Interviewer: A tyrosine sits on a helix of our target, a YpoC-like domain-containing protein from Bacillaceae, amid leucines and alanines and near a glutamate.

The target sequence is: MSRFHTDLFQAWKKKSPEIGLLFREKKYQQAVSPMQSNLKQFKQALALLNGTDESVLDVNTLKHKPINVVERMLYIEENLSQYHAFIQLQALYEELEKLYAKVAILEAYQE

The starting nanobody, numbered sequentially along its chain, is: QVQLQESGGGLVQAGGSLRLSCAASGNIFSLFRMGWYRQAPGKEREFVAAIYGNIYTVYADSVKGRFTISRDNAKNTVYLQMNSLKPEDTAVYYCASPGRSYWGQGTQVTVSS

The two are predicted to dock like this:
Amino acid sequence: MSRFHTDLFQAWKKKSPEIGLLFREKKYQQAVSPMQSNLKQFKQALALLNGTDESVLDVNTLKHKPINVVERMLYIEENLSQYHAFIQLQALYEELEKLYAKVAILEAYQE
Amino acid sequence: QVQLQESGGGLVQAGGSLRLSCAASGNIFSLFRMGWYRQAPGKEREFVAAIYGNIYTVYADSVKGRFTISRDNAKNTVYLQMNSLKPEDTAVYYCASPGRSYWGQGTQVTVSS
């Protein structure tokens, strides 16, 4: 049994430059799969932050979420091969990490 | 309904290691967010570490670098690997859900100098 775990945000920080390179080299179709996979992982992480599972995720009811996250996720999902969608995905990951740090402290020390 | 059972506590000499386990039963999704707390006699309980699925971990400053929280998804068990133990780590260790709605019964860790 492995005790090693890599948290999502560390994995994203290693992966996002690889996706950026695909766009810089104009390999737009090759970016689709990693963009889609990382958007799915973002949705899973957003659900977990709010104590729900992605399969029953109702984003409009979430207590802790990035501003306009519904519209932003839809844009990315519809534009997986677009550089601006990659920039938007990077912003969402950064915002979610900050939310995790905030919520983890609140839950760690709440009375 | 969720029940939490800690195990793995004991007596260990300073510098030693222990691995605590928190086995959970009940709704597995409510258990993806779990943490460890500890309480020494006559002191308030304090936060030790928390894990959010395989997504995020957080540690109290006093244990950072010495303790590692982890999760075995197949066994619905959360672990706390405690290395370089100090007498100041002596406490009853509890696993708990975020918001502390569910608590285990605790397991004693005693670190002799």

How do they meet?

Designer: That tyrosine is the target's Tyr100. The binder's CDR2 lies against it, using Tyr52, Ile55 and Tyr56, while Arg33 in CDR1 forms a salt bridge with the target's Glu107. All structures and outcomes here are model predictions, and experiments might show something different.

Interviewer: Each round mutates the parent, the best binder so far. What about Phe29 to Tyr, Arg33 to Ile and Tyr52 to Asp?

Designer: The calculation strongly disfavors them and finds no reliable pose. In the parent, Phe29 only grazes the target, but Arg33 and Tyr52 both bond to its Glu107. Replacing those partners and bringing a negative charge near the glutamate is a plausible cause.

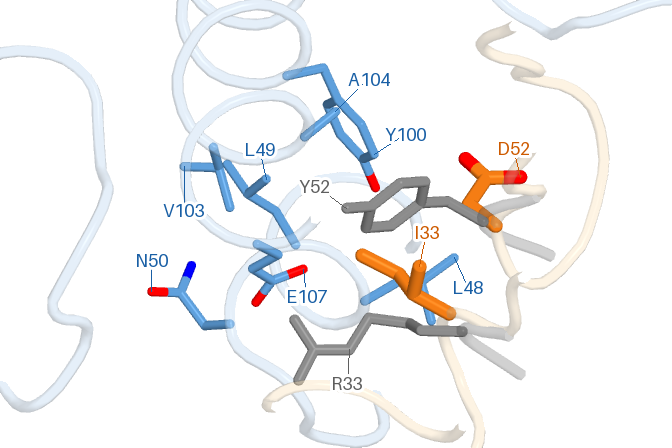
Arg33 to Ile and Tyr52 to Asp, laid onto the parent's pose near the target's Leu48, Tyr100 and Glu107, with old side chains gray, new ones orange and target residues blue. Throughout, dashed lines are the polar contacts of just the one model drawn; only those that persist from model to model count as bonds in the text.

Interviewer: And Tyr52 to Pro with Tyr56 to His?

Designer: Computed binding drops sharply, with no dependable placement. Both tyrosines normally cover the target's Tyr100 and Ala104. Proline constrains the backbone and histidine is smaller and more polar, so either could undo that packing.

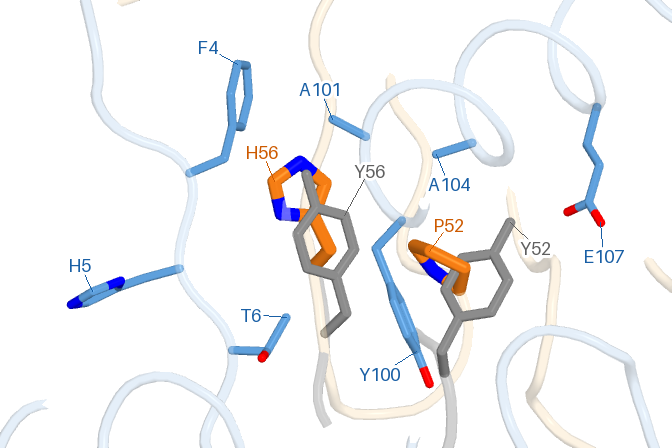
Tyr52 to Pro and Tyr56 to His, by the target's Tyr100, Ala104 and Glu107.

Interviewer: What does Ile55 to Val do?

Designer: It is predicted to boost binding, and becomes the parent. Valine touches the same nonpolar target residues: Leu8, Phe9, Ala45, Leu48 and Tyr100. The backbone hydrogen bond to the target's Leu8 passes to the binder's Asn54, and Arg33 trades its bond to the target's Leu49 for contact with its Gly51. Perhaps the shorter side chain lets the loop settle better.

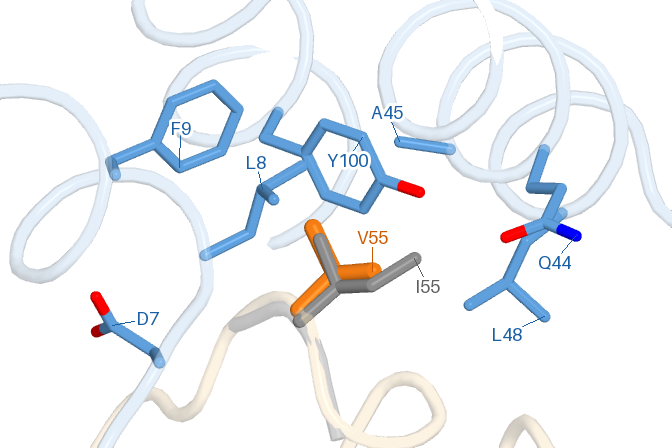
Ile55 to Val, among the target's Leu8, Phe9, Ala45, Leu48 and Tyr100.

Interviewer: How about Phe29 to Leu, Tyr52 to Phe and Tyr56 to Arg?

Designer: These are expected to reduce affinity greatly, and no convincing complex emerges. The parent's Phe29 now rests on the target's loop at Gly51 to Asp53. Phe52 cannot make tyrosine's hydrogen bond, and Arg56 brings charge to a nonpolar patch, but their effects can't be separated here.

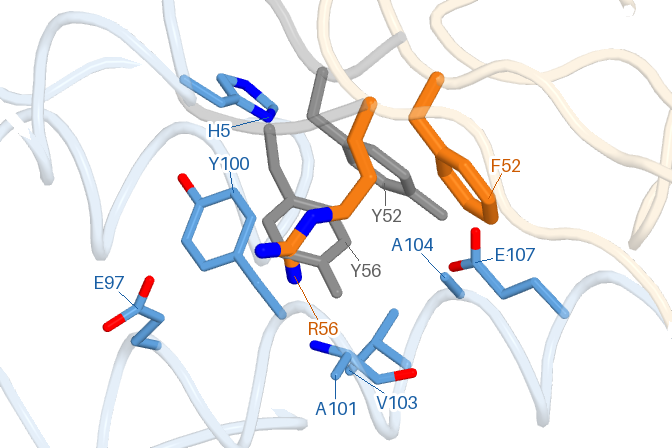
Tyr52 to Phe and Tyr56 to Arg, near the target's Tyr100, Ala101, Ala104 and Glu107.

Interviewer: Take Phe32 to Asn, Val58 to Leu and Arg100 to Gln.

Designer: Computed binding goes up, so all three carry forward. The longer Leu58 reaches the target's Ile105 as well as its Ala104. In CDR3, where arginine only brushed the target, Gln100 hydrogen bonds to the backbone of its Ala108 and Gln110. Those gains may outweigh Asn32's fainter contact with the target's Leu48 and small losses elsewhere, though no mutation earns the credit alone.

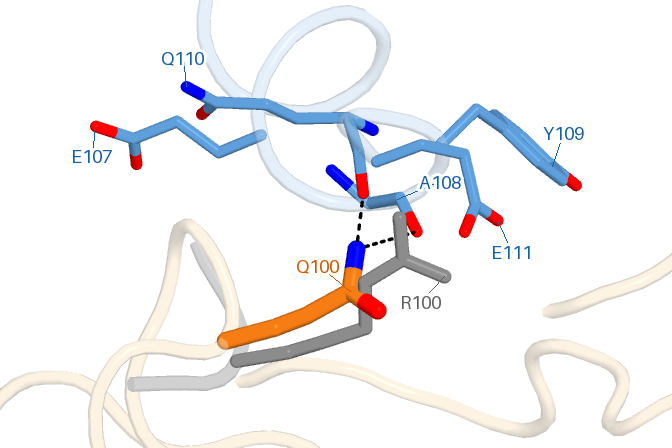
Arg100 to Gln, beside the target's Glu107 through Glu111.

Interviewer: What of Ile51 to Lys with Pro98 to Gly?

Designer: The pair is predicted to stabilize the complex and joins the parent. Ile51 in CDR2 had no lasting contact, whereas lysine forms a salt bridge with the target's Asp7. Gly98 gives up proline's contact with the target's Glu107, and its Leu48 now meets the binder's Asn32 and Tyr52 instead of Val55. The charge pair is the likeliest benefit, although glycine's flexibility could contribute.

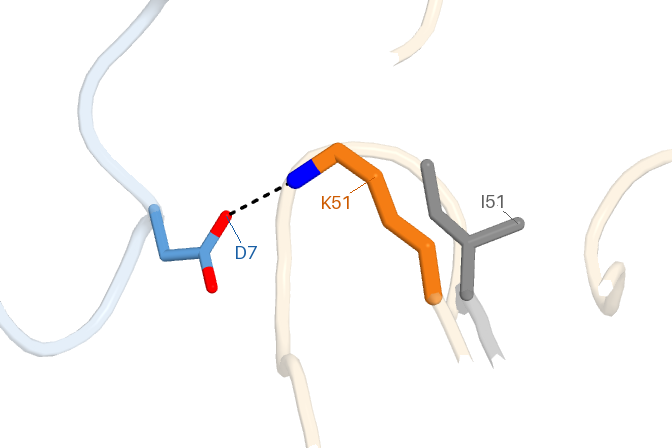
Ile51 to Lys, with the target's Asp7.

Interviewer: And Asn32 to Asp with Gly53 to Ser?

Designer: They are heavily disfavored by the calculation. Asp32 adds a hydrogen bond to the target's Tyr100, and Ser53 presses against that ring, but the binder shifts. Lys51 loses its salt bridge, and Tyr52 leaves the target's Leu48 and Tyr100. The new contacts seem poor compensation.

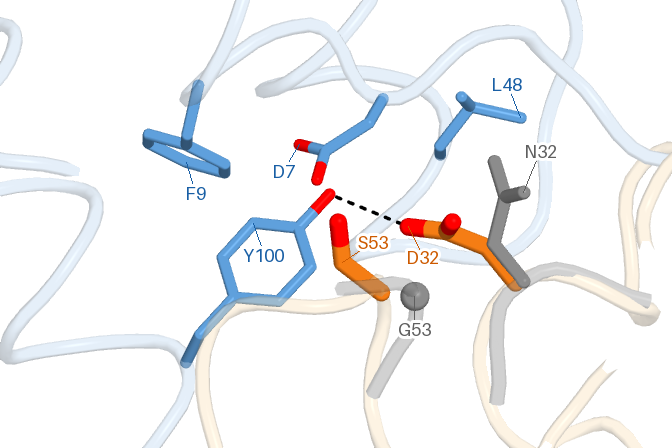
Asn32 to Asp and Gly53 to Ser, with the old binder laid onto the new pose near the target's Asp7, Leu48 and Tyr100.

Interviewer: What happens with Arg33 to Val, Lys51 to Asn and Tyr56 to Glu?

Designer: Predicted binding falls steeply, leaving no trustworthy pose. The side chains that bridged to the target's Glu107 and Asp7 are gone, and an acid replaces the ring against its Phe9 and Tyr100. Any of these could be costly.

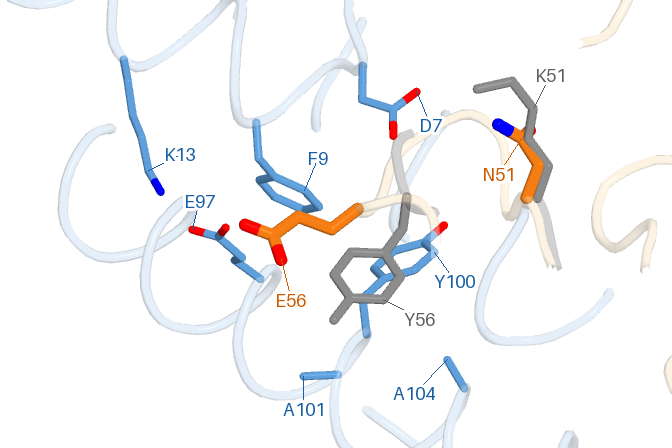
Lys51 to Asn and Tyr56 to Glu, laid onto the parent's pose by the target's Asp7, Phe9 and Tyr100.

Interviewer: Consider Asn32 to Val, Val55 to Trp and Gln100 to Thr.

Designer: That set is predicted to destabilize the complex severely, and its placement is uncertain. Tryptophan is probably too bulky for valine's spot between the target's Leu8, Phe9, Ala45 and Tyr100. Threonine may also be too short for the target backbone bonds that Gln100 makes.

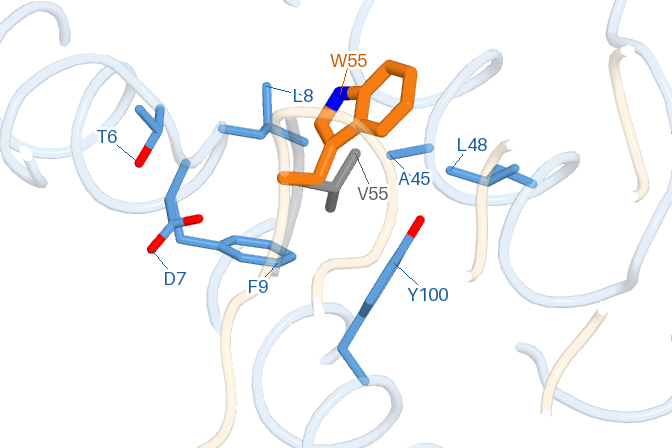
Val55 to Trp, among the target's Leu8, Phe9, Ala45 and Tyr100.

Interviewer: How do Tyr56 to Phe and Gln100 to Tyr fare?

Designer: Computed binding goes down. Phe56 keeps tyrosine's packing partners. The binder's new Tyr100, however, merely leans on the target's Glu107, whereas glutamine bonded to the backbone of that residue, Ala108 and Gln110. That is the visible loss, though the missing hydroxyl at 56 may matter too.

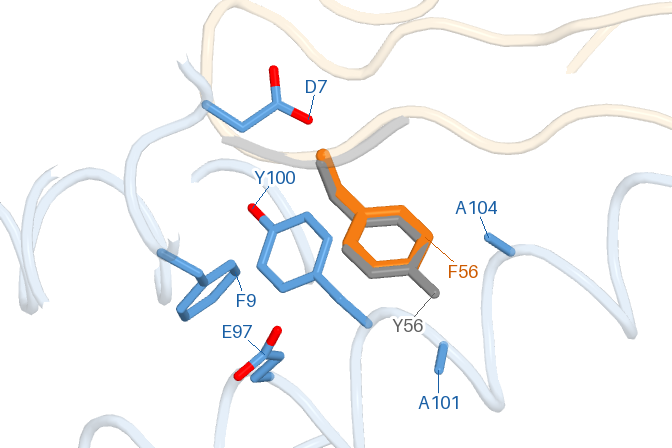
Tyr56 to Phe, by the target's Phe9, Tyr100, Ala101 and Ala104.

Interviewer: And Tyr56 to Arg by itself?

Designer: It is expected to reduce affinity drastically, with no credible pose. The tyrosine ring lies against the target's Phe9, Tyr100, Ala101 and Ala104, a surface that presumably suits a flexible, charged chain poorly. This mutation could be enough to explain the earlier set containing it.

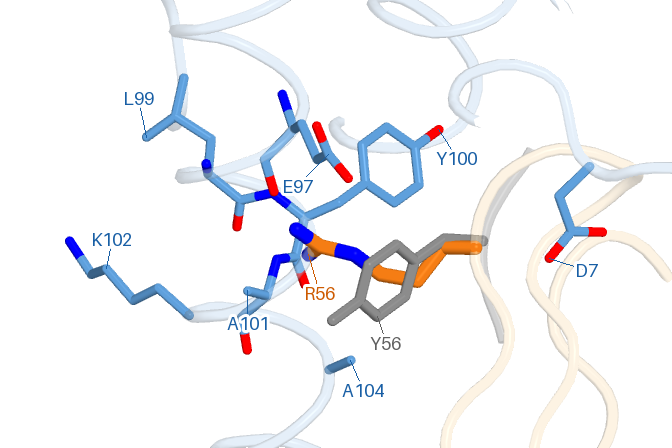
Tyr56 to Arg, laid onto the parent's pose near the target's Tyr100, Ala101 and Ala104.

Interviewer: What about Asn32 to Val with Gly99 to Glu?

Designer: The calculation disfavors them. Valine still touches the target's Leu48, but Glu99 in CDR3 finds no stable partner where glycine skimmed the target's Glu107. The binder's Gln100 loses its bond to the target's Ala108, and Phe29 slips off its Thr52. Repulsion between the glutamates might contribute.

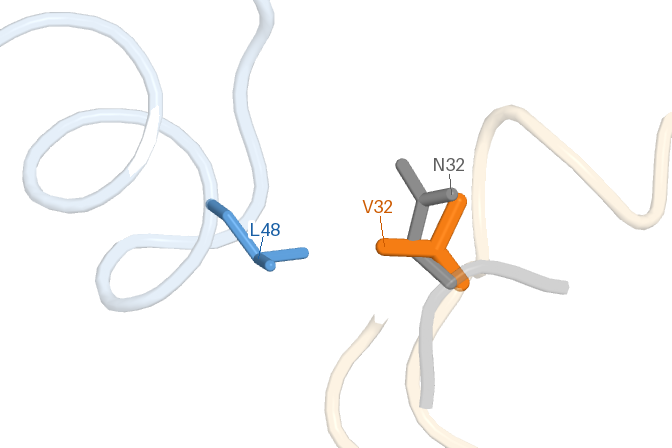
Asn32 to Val, next to the target's Leu48.

Interviewer: Suppose we take Arg33 to Lys and Tyr52 to Ile.

Designer: Computed binding is essentially unchanged, and the parent stays. Lysine preserves the salt bridge to the target's Glu107. Isoleucine still packs against the target's Tyr100 and Ala104, though it loses Leu48 and the hydrogen bond to Glu107. That bond therefore looks dispensable, at least alongside Lys33.

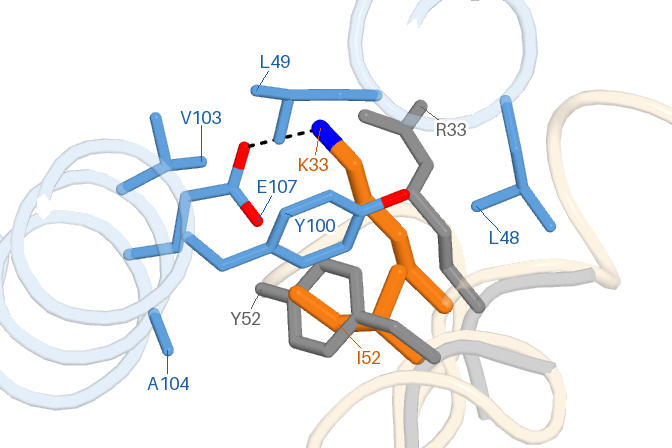
Arg33 to Lys and Tyr52 to Ile, near the target's Leu48, Tyr100, Ala104 and Glu107.

Interviewer: And Asn32 to Asp with Asn54 to Ile?

Designer: Together they are predicted to diminish binding. Asp32 stays against the target's Leu48, and Ile54 keeps the backbone bond to its Leu8, so the contacts don't explain the decline.

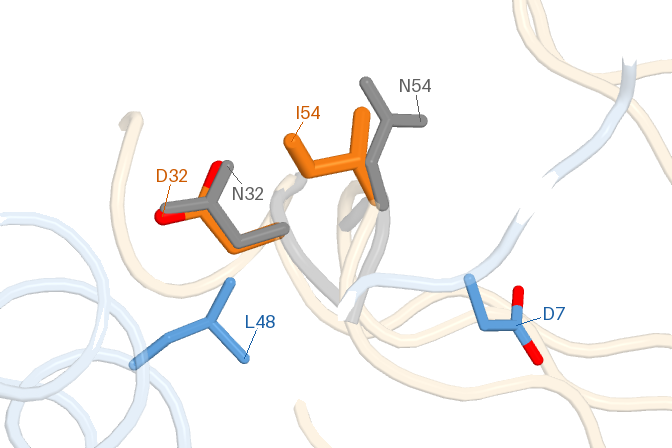
Asn32 to Asp and Asn54 to Ile, with the target's Asp7 and Leu48.

Interviewer: What comes of Tyr52 to Arg with Tyr56 to Phe?

Designer: A large drop in computed binding. Yet arginine forms a salt bridge with the target's Glu107 and bonds to the backbone of its Leu48 and Leu49, while Phe56 packs as before. Arginine does leave the target's Ala104, and burying its charge beside Arg33 may cost more than the bonds repay.

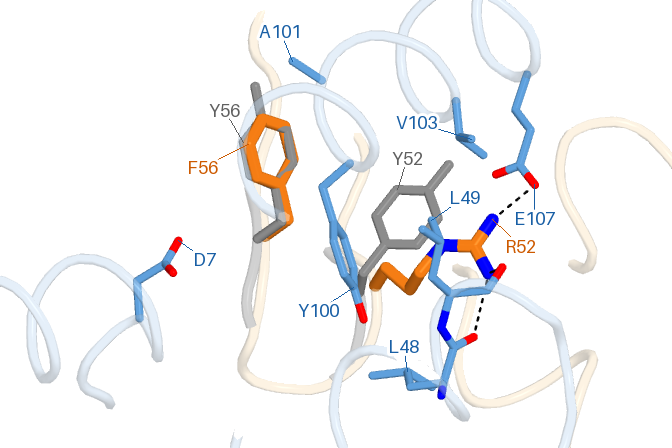
Tyr52 to Arg and Tyr56 to Phe, by the target's Leu48, Leu49, Tyr100 and Glu107.

Interviewer: How about Val55 to Ile, Tyr56 to Phe and Gln100 to Arg?

Designer: They are expected to reduce affinity. Ile55 reaches the target's Leu48 and bonds to its Leu8 backbone, and Phe56 keeps its partners. But the target's Ala108 loses its hydrogen bonds from both binder position 100 and the framework's Tyr37, which may explain the cost.

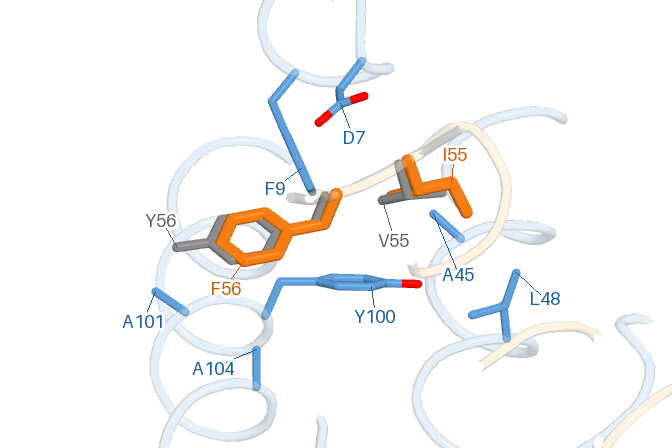
Val55 to Ile and Tyr56 to Phe, among the target's Phe9, Ala45, Leu48 and Tyr100.

Interviewer: Which design comes out best overall?

Designer: The parent carrying Phe32 to Asn, Ile51 to Lys, Ile55 to Val, Val58 to Leu, Pro98 to Gly and Arg100 to Gln. It is predicted to bind far better than the start, with a confidently modelled interface.

Its sequence is: QVQLQESGGGLVQAGGSLRLSCAASGNIFSLNRMGWYRQAPGKEREFVAAKYGNVYTLYADSVKGRFTISRDNAKNTVYLQMNSLKPEDTAVYYCASGGQSYWGQGTQVTVSS

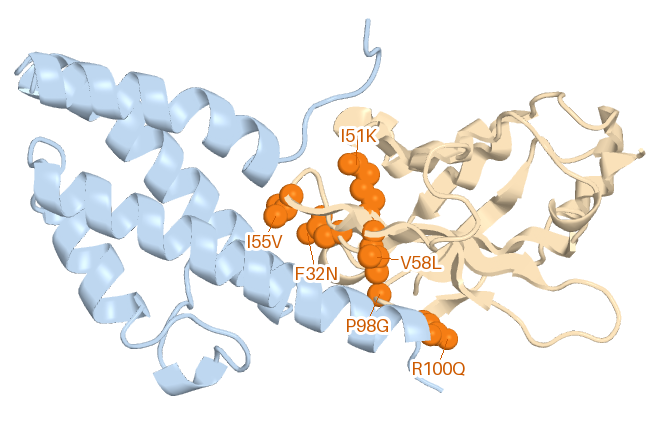
The whole final complex, with the target pale blue, the binder pale orange and side chains that differ from the start as orange spheres.

Interviewer: So what does this target want from a binder?

Designer: The predictions favor a nonpolar CDR2 surface around the target's Tyr100: a compact valine at binder position 55, tyrosine at 56, and tyrosine at 52, or isoleucine when paired with Lys33. Around it, the favored design has positive residues at 33 and 51 facing the target's Glu107 and Asp7, Leu58 reaching its Ile105, and Gln100 and Tyr37 bonding to the backbone around its Ala108. Most of those preferences rest on combined mutations.

The clearest thing to avoid is arginine at 56. Even phenylalanine there appears only in disfavored variants, as do charge at 52, great bulk at 55, and acids at 32 or 99. Extra contacts are also a poor bargain in these predictions when they displace the existing packing.